# Mutating a nanobody against a bacterial HTH-like domain-containing protein

The site on this target, a bacterial HTH-like domain-containing protein, posed a mixed chemical problem. Its helices set hydrophobic side chains among glutamates and lysines, so a binder had to cover greasy surface while accommodating the neighboring charges.

Target sequence: MTEKDLGKILKEMHDKAEEGFESTNILLFGIEFAQIILKQNYKSTNIVRASGLHPSYSIELRKGVKLSKFVRPI

Starting nanobody (VHH): DVQLVESGGGLVQAGGSLRLSCAASGFTGDDYLMYWGRQAPGKGREWVSGILVSSGVTAYAKSVKGRFTISRDNAKNTLYLQMNNLKPEDTALYYCARLDFKGLFRRYWGQGTQVTVSS

Predicted starting complex, target first:
């Protein structure tokens, strides 16, 4: 799993979100893929750049990665 | 009721092959990620491979890339994992998961199928 792969998944999760849930899906992506991002020392900015989404979404992605310490997938 | 049911696990010698299946039933919606994870005894869960069902985009963990192939039969609503050149390190409970990301964010898990690779 590369940063380019993660960018493609992020892009689809964002684009397929219901109206008003785009940022929510970025957070949830960060929670879901936190283990990969942290173990590979990937950068949220690189993943967002690879997605083609607005650079400011790296803030939400980083928040999702941090939240993974306190929440787990069910 | 929604359900994910894995099958195709078993005992196999190193270098061998297995094909896992995950039959999905009771689900609605078209925008979701399907993936395989695994958990070895005394280890945390490891992400193995995933597919975005709408676009067909696939991804693999580094440890399995080139040996494992994820695929989906849309007509049968079934996810597959073809595992080739199996190693003892691949021994784990393999489970499929579905991540819905349109509407309610939900993740669903199967109960898993055991894969044991002997040397």
């Amino acid at each position: 799993m590369t940063e380019k792969d993660l960018g493609k998944i992020l892009k689809e999760m964002h684009d397929k979100a219901e109206e008003g849930f785009e940022s929510t899906n970025i957070l949830l992506f960060g929670i879901e893929f936190a283990q990969i991002i942290l173990k590979q020392n990937y950068k949220s900015t690189n993943i967002v750049r690879a997605s083609g989404l607005h650079p400011s979404y790296s803030i939400e992605l980083r928040k999702g990665v941090k939240l993974s310490k306190f929440v787990r997938p069910i | 009721d929604v359900q994910l049911v894995e099958s195709g696990g078993g005992l196999v010698q190193a270098g061998g092959s297995l094909r896992l299946s995950c039959a999905a039933s009771g689900f609605t919606g078209d925008d979701y990620l399907m993936y395989w994870g695994r958990q070895a005894p005394g280890k945390g869960r490891e992400w193995v491979s995933g597919i975005l069902v709408s676009s067909g985009v696939t991804a693999y963990a580094k440890s399995v890339k080139g040996r494992f192939t994820i695929s989906r039969d849309n007509a049968k609503n079934t996810l597959y994992l073809q595992m080739n050149n199996l190693k003892p390190e691949d021994t784990a409970l393999y489970y499929c998961a579905r991540l819905d990301f349109k509407g309610l964010f939900r993740r669903y898990w199967g109960q898993g199928t055991q894969v044991t690779v002997s040397s």

All structures and binding outcomes here were computed, and none were measured. Numbering runs sequentially along each chain rather than by an antibody scheme. Each variant was compared with the baseline, the best design up to that point.

## Leucine in place of Phe101

The sequence containing leucine at this CDR3 position was predicted to bind far more loosely. Phe101 had rested against target Glu12, Met13 and Lys16, with a backbone hydrogen bond to Asn25. The variant could not be placed reliably, suggesting that the broad aromatic ring mattered.

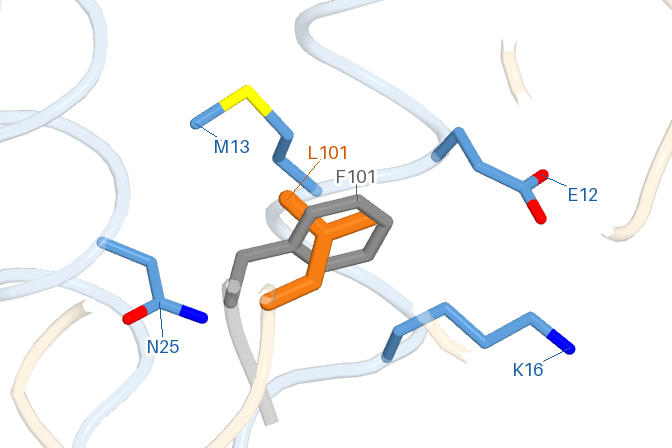
Leucine (orange) in place of Phe101 (gray), with target Glu12, Met13, Lys16 and Asn25 (blue). In every panel, a dashed line is a polar contact in that particular model; the description keeps to bonds found in a majority of the models.

## Asparagine in place of Gly103

Our model estimated that this CDR3 mutation left binding about the same, and it was not kept. The backbone hydrogen bond to target Glu18 disappeared, as did binder Leu33's contact with target Phe33. A new hydrogen bond from binder Ser54 to target Glu12 may have compensated.

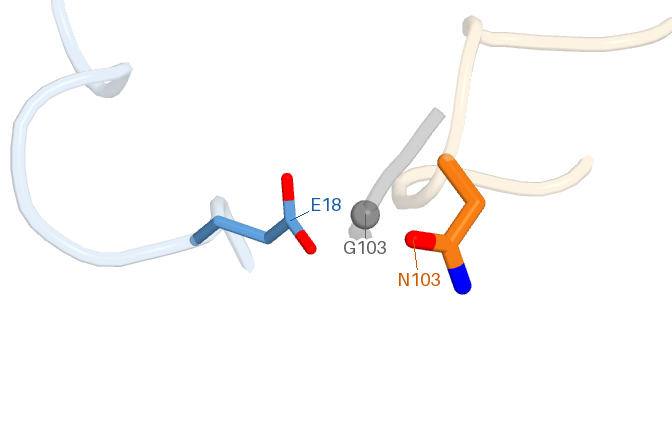
Asparagine in place of Gly103, with target Glu18.

## Glutamate in place of Leu99

This variant was computed to bind far less tightly than the baseline. Leu99, in CDR3, had lain against target Glu32, and no dependable complex emerged without it. Lost hydrophobic contact was a likely cause, perhaps compounded by repulsion between the carboxylates.

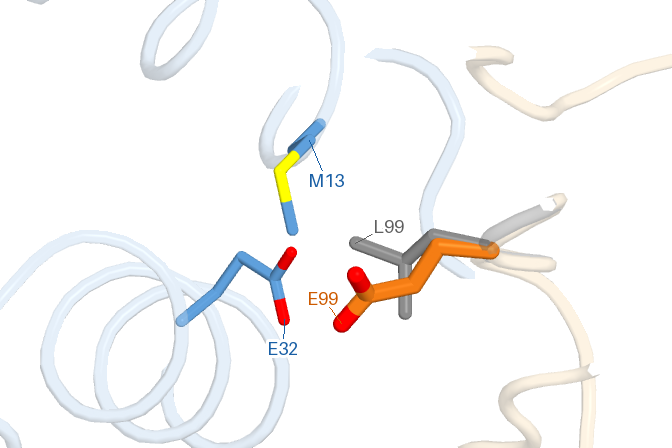
Glutamate in place of Leu99, laid onto the earlier design's pose, with target Met13 and Glu32.

## Tryptophan in place of Arg107

The predicted effect on affinity was severely detrimental. Arg107, in CDR3, had formed a salt bridge with target Glu32 and touched Pro73. A bulky, neutral indole cannot supply that charge pairing, which may explain why the variant found no convincing position on the target.

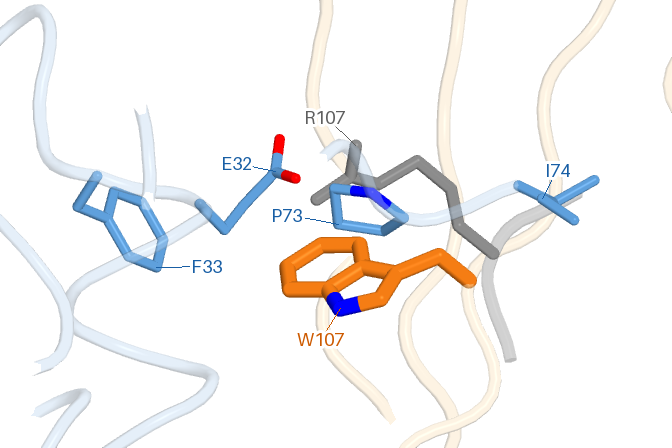
Tryptophan in place of Arg107, with target Glu32, Phe33, Pro73 and Ile74.

## Tryptophan in place of Leu52

This CDR2 mutation was expected to lower affinity sharply. Leucine had fitted against target Ile9 and Glu12, whereas the variant's placement was uncertain. There was probably too little room against the helix for the larger side chain.

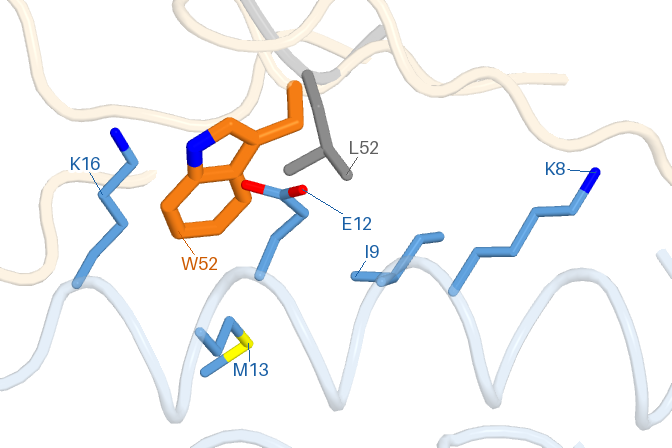
Tryptophan in place of Leu52, with target Lys8, Ile9, Glu12, Met13 and Lys16.

## Alanine in place of Val53

The alanine variant bound better in the prediction and became the baseline. Neither residue at this CDR2 position touched the target consistently, so the contacts did not explain the gain.

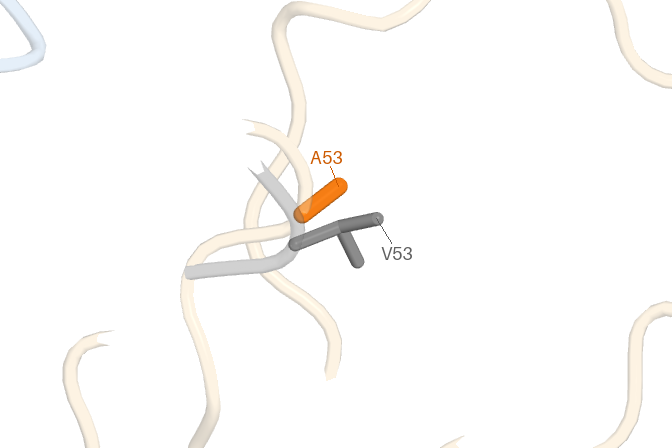
Alanine in place of Val53, with no target residue close enough to draw.

## Glycine in place of Lys102

The sequence containing glycine here was predicted to bind more tightly, and the mutation was carried forward alongside Ala53. Lysine had leaned on target Glu18, while glycine made a backbone-to-backbone hydrogen bond with it. Glycine's flexibility may have let CDR3 meet that target loop more comfortably, outweighing the loss of binder Ser54's hydrogen bond to target Lys16.

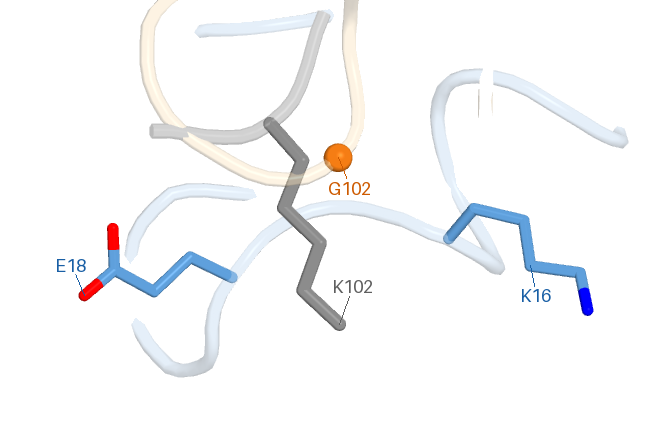
Glycine in place of Lys102, with target Lys16 and Glu18.

## Proline in place of Gly103

Our model estimated that proline greatly diminished binding. It pressed against target Glu18, which glycine had only grazed, but binder Gly102 lost its backbone hydrogen bond to that residue. Since asparagine had been tolerated earlier, proline's constrained backbone seemed a likelier problem than simply having a side chain.

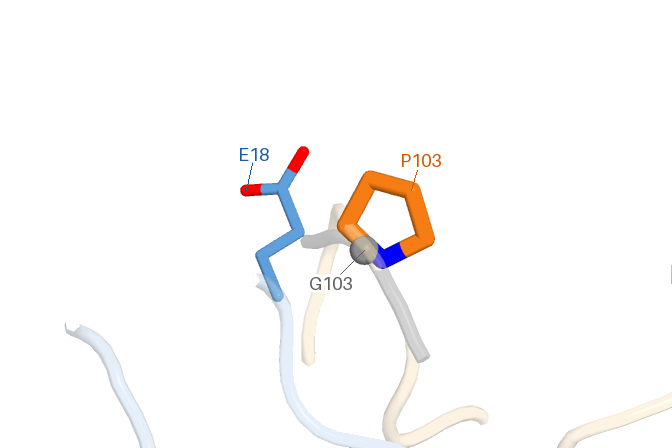
Proline in place of Gly103, with target Glu18.

## Asparagine in place of Leu104

This CDR3 variant was computed to bind less tightly than the baseline. Neither side chain made lasting contact with the target, yet the hydrogen bond between binder Gly102 and target Glu18 vanished. That suggested an indirect effect on loop shape.

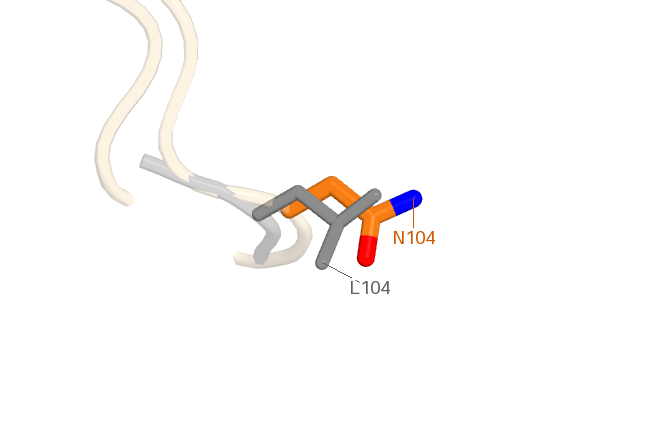
Asparagine in place of Leu104, with no target residue close enough to draw.

## Threonine in place of Leu99

The modelled effect on affinity was strongly detrimental. Leucine had contacted target Met13 and Glu32 in this baseline, and the variant gave no trustworthy complex. Threonine is uncharged, so its result and glutamate's together pointed to a need for leucine's nonpolar bulk.

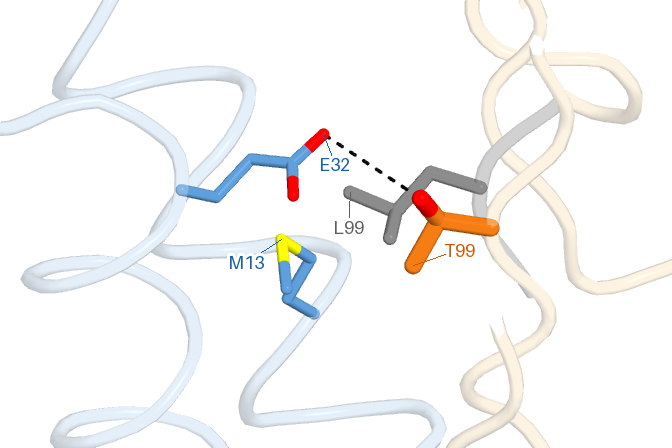
Threonine in place of Leu99, with target Met13 and Glu32.

## Phenylalanine in place of Leu33

This CDR1 mutation was expected to lower affinity. Leucine had only brushed target Met13 and Phe33, while the new ring settled against target Ile9 and Phe33. The fuller contact did not explain the loss, although the ring may have crowded the interface.

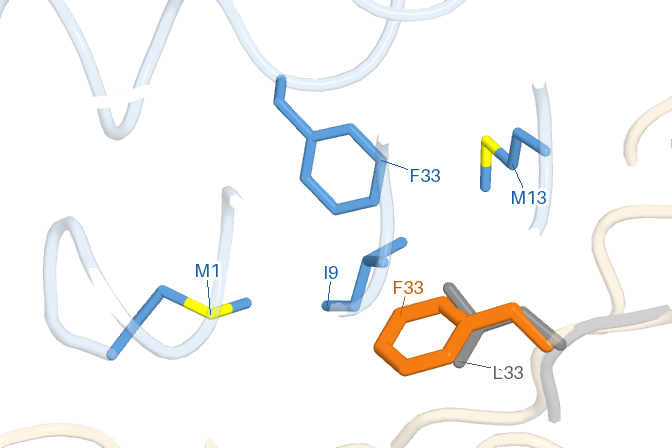
Phenylalanine in place of Leu33, with target Met1, Ile9, Met13 and Phe33.

## Lysine in place of Arg107

The lysine variant bound better in the prediction, so Lys107 joined Ala53 and Gly102 in the baseline. It preserved both the packing and the salt bridge with target Glu32 but gave up contact with Pro73. Its smaller charged group may have fitted more easily beside the glutamate.

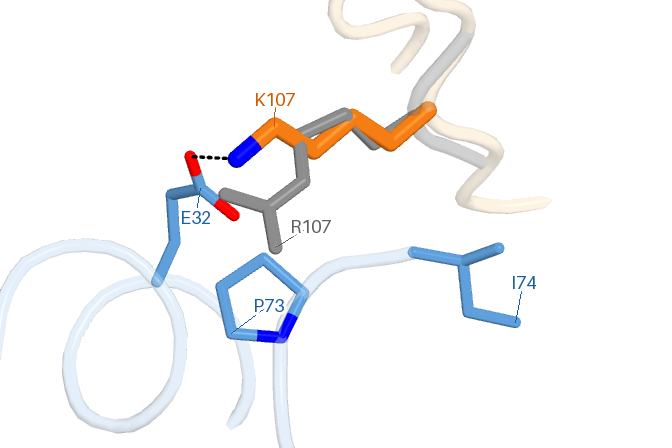
Lysine in place of Arg107, with target Glu32, Pro73 and Ile74.

## Phenylalanine in place of Leu33, with Lys107 present

On this baseline, the sequence containing phenylalanine was predicted to bind far more loosely. A faint contact with target Phe33 again became packing against Ile9 and Phe33. Binder Ser54 gained a hydrogen bond to target Glu12, and binder Ala59 reached target Met1. However, binder Asp31 also came close to target Glu12, and those like charges may have added to any crowding.

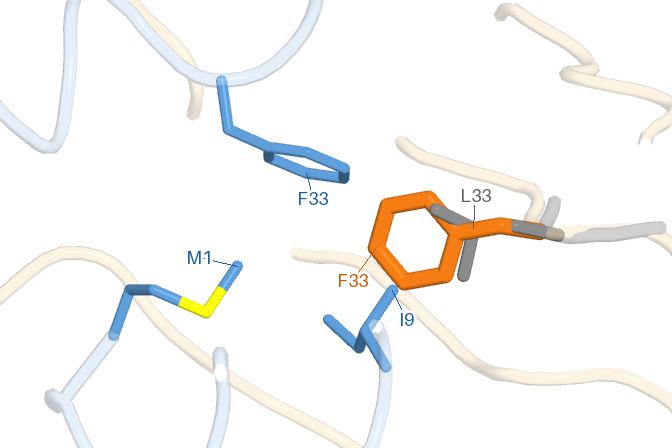
Phenylalanine in place of Leu33, with target Met1, Ile9 and Phe33.

## Proline in place of Gly103, with Lys107 present

Our model again estimated that proline greatly diminished binding. Both residues merely skimmed target Glu18, so the contacts offered no explanation this time. Backbone restriction remained plausible.

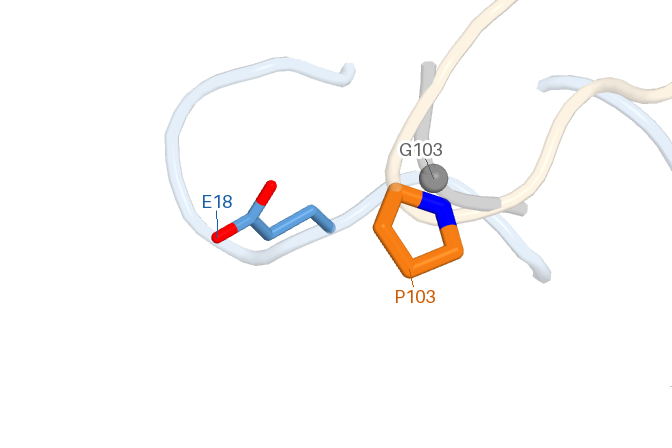
Proline in place of Gly103, with target Glu18.

## Tyrosine in place of Phe105

This CDR3 variant was computed to bind less tightly than the baseline. Phenylalanine had nestled among target Met13, Asn25 and Leu28, whereas tyrosine retained only Leu28. The added hydroxyl, which needs space and is costly to bury, may have displaced the ring.

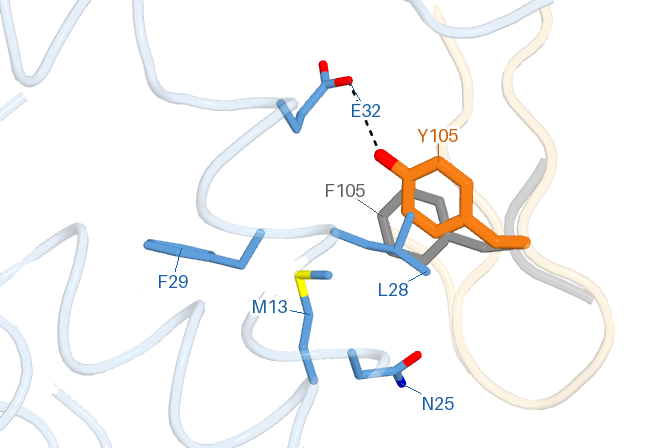
Tyrosine in place of Phe105, with target Met13, Asn25, Leu28, Phe29 and Glu32.

## Asparagine in place of Ser55

Essentially no effect on affinity was expected, and serine stayed at this CDR2 position. Its hydrogen bond to target Glu12 faded to a glancing contact in the variant. Binder Ser54 bonded to Glu12 instead, perhaps offsetting both that loss and the approach of binder Asp31 to the same glutamate.

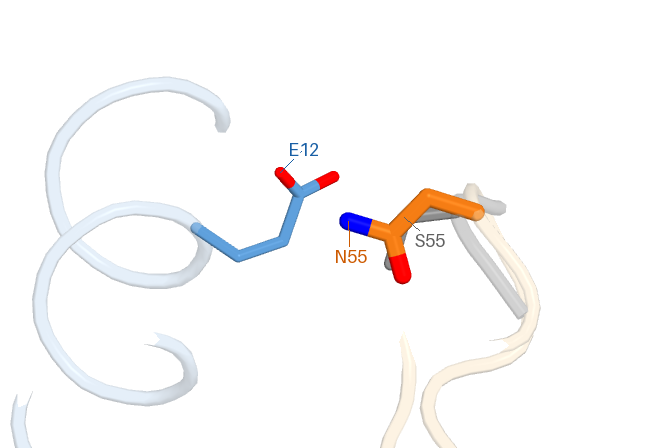
Asparagine in place of Ser55, with target Glu12.

## Histidine in place of Lys107

This mutation was expected to lower affinity steeply. Histidine still lay against target Glu32, but a hydrogen bond replaced the salt bridge, and binder Tyr35 lost its own hydrogen bond to Glu32. Histidine is mostly neutral, so this result, like tryptophan's, suggested that the position needed a positive charge.

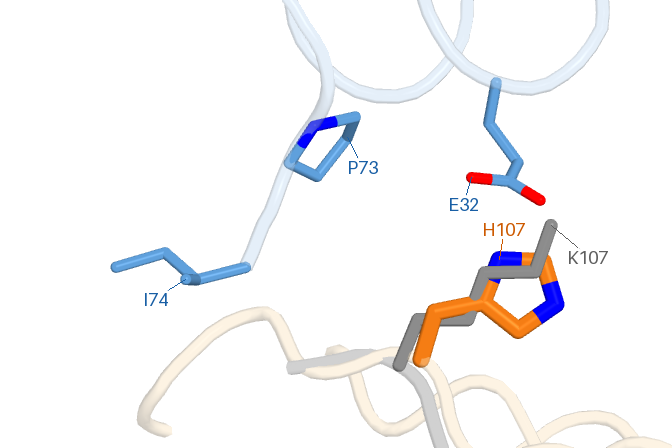
Histidine in place of Lys107, with target Glu32, Pro73 and Ile74.

## The final design and what the target wants

The best design carried alanine in place of Val53, glycine in place of Lys102 and lysine in place of Arg107. It was predicted to bind far better than the starting nanobody, with moderate confidence in the modelled interface.

Final sequence: DVQLVESGGGLVQAGGSLRLSCAASGFTGDDYLMYWGRQAPGKGREWVSGILASSGVTAYAKSVKGRFTISRDNAKNTLYLQMNNLKPEDTALYYCARLDFGGLFRKYWGQGTQVTVSS

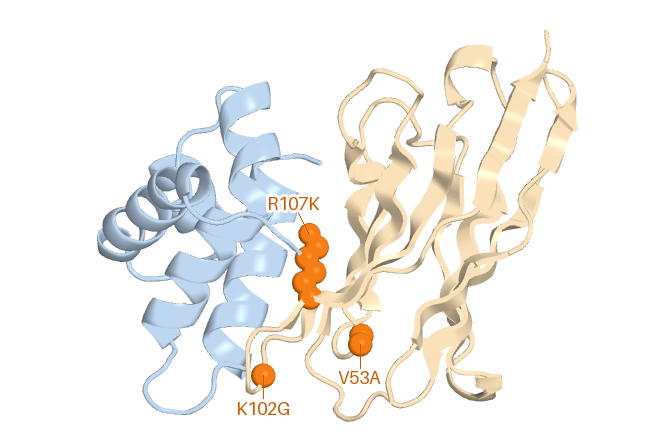
The final complex, with the target pale blue, the binder pale orange and the side chains that differ from the start as orange spheres.

The predictions favored a hydrophobic CDR3 cluster around target Met13, with leucine at binder position 99 and phenylalanines at 101 and 105. Target Glu32 was best served by a flexible cation at binder position 107, lysine ahead of arginine, alongside a hydrogen bond from binder Tyr35. Binder Leu52 covered target Ile9 and Glu12, while position 55 accepted either serine or asparagine. The binder's framework residues Trp47 and Tyr60 met the target's N-terminus, but like Tyr35 they were never varied.

At the margins, the predictions favored alanine at binder position 53, glycine at 102 and leucine at 104. These preferences may have reflected loop shape, since none held a steady target contact in the final model. The changes to avoid for predicted affinity were larger aromatics at 33 or 52, polar residues at 99, leucine at 101, proline at 103, asparagine at 104, a ring hydroxyl at 105 and loss of the positive charge at 107.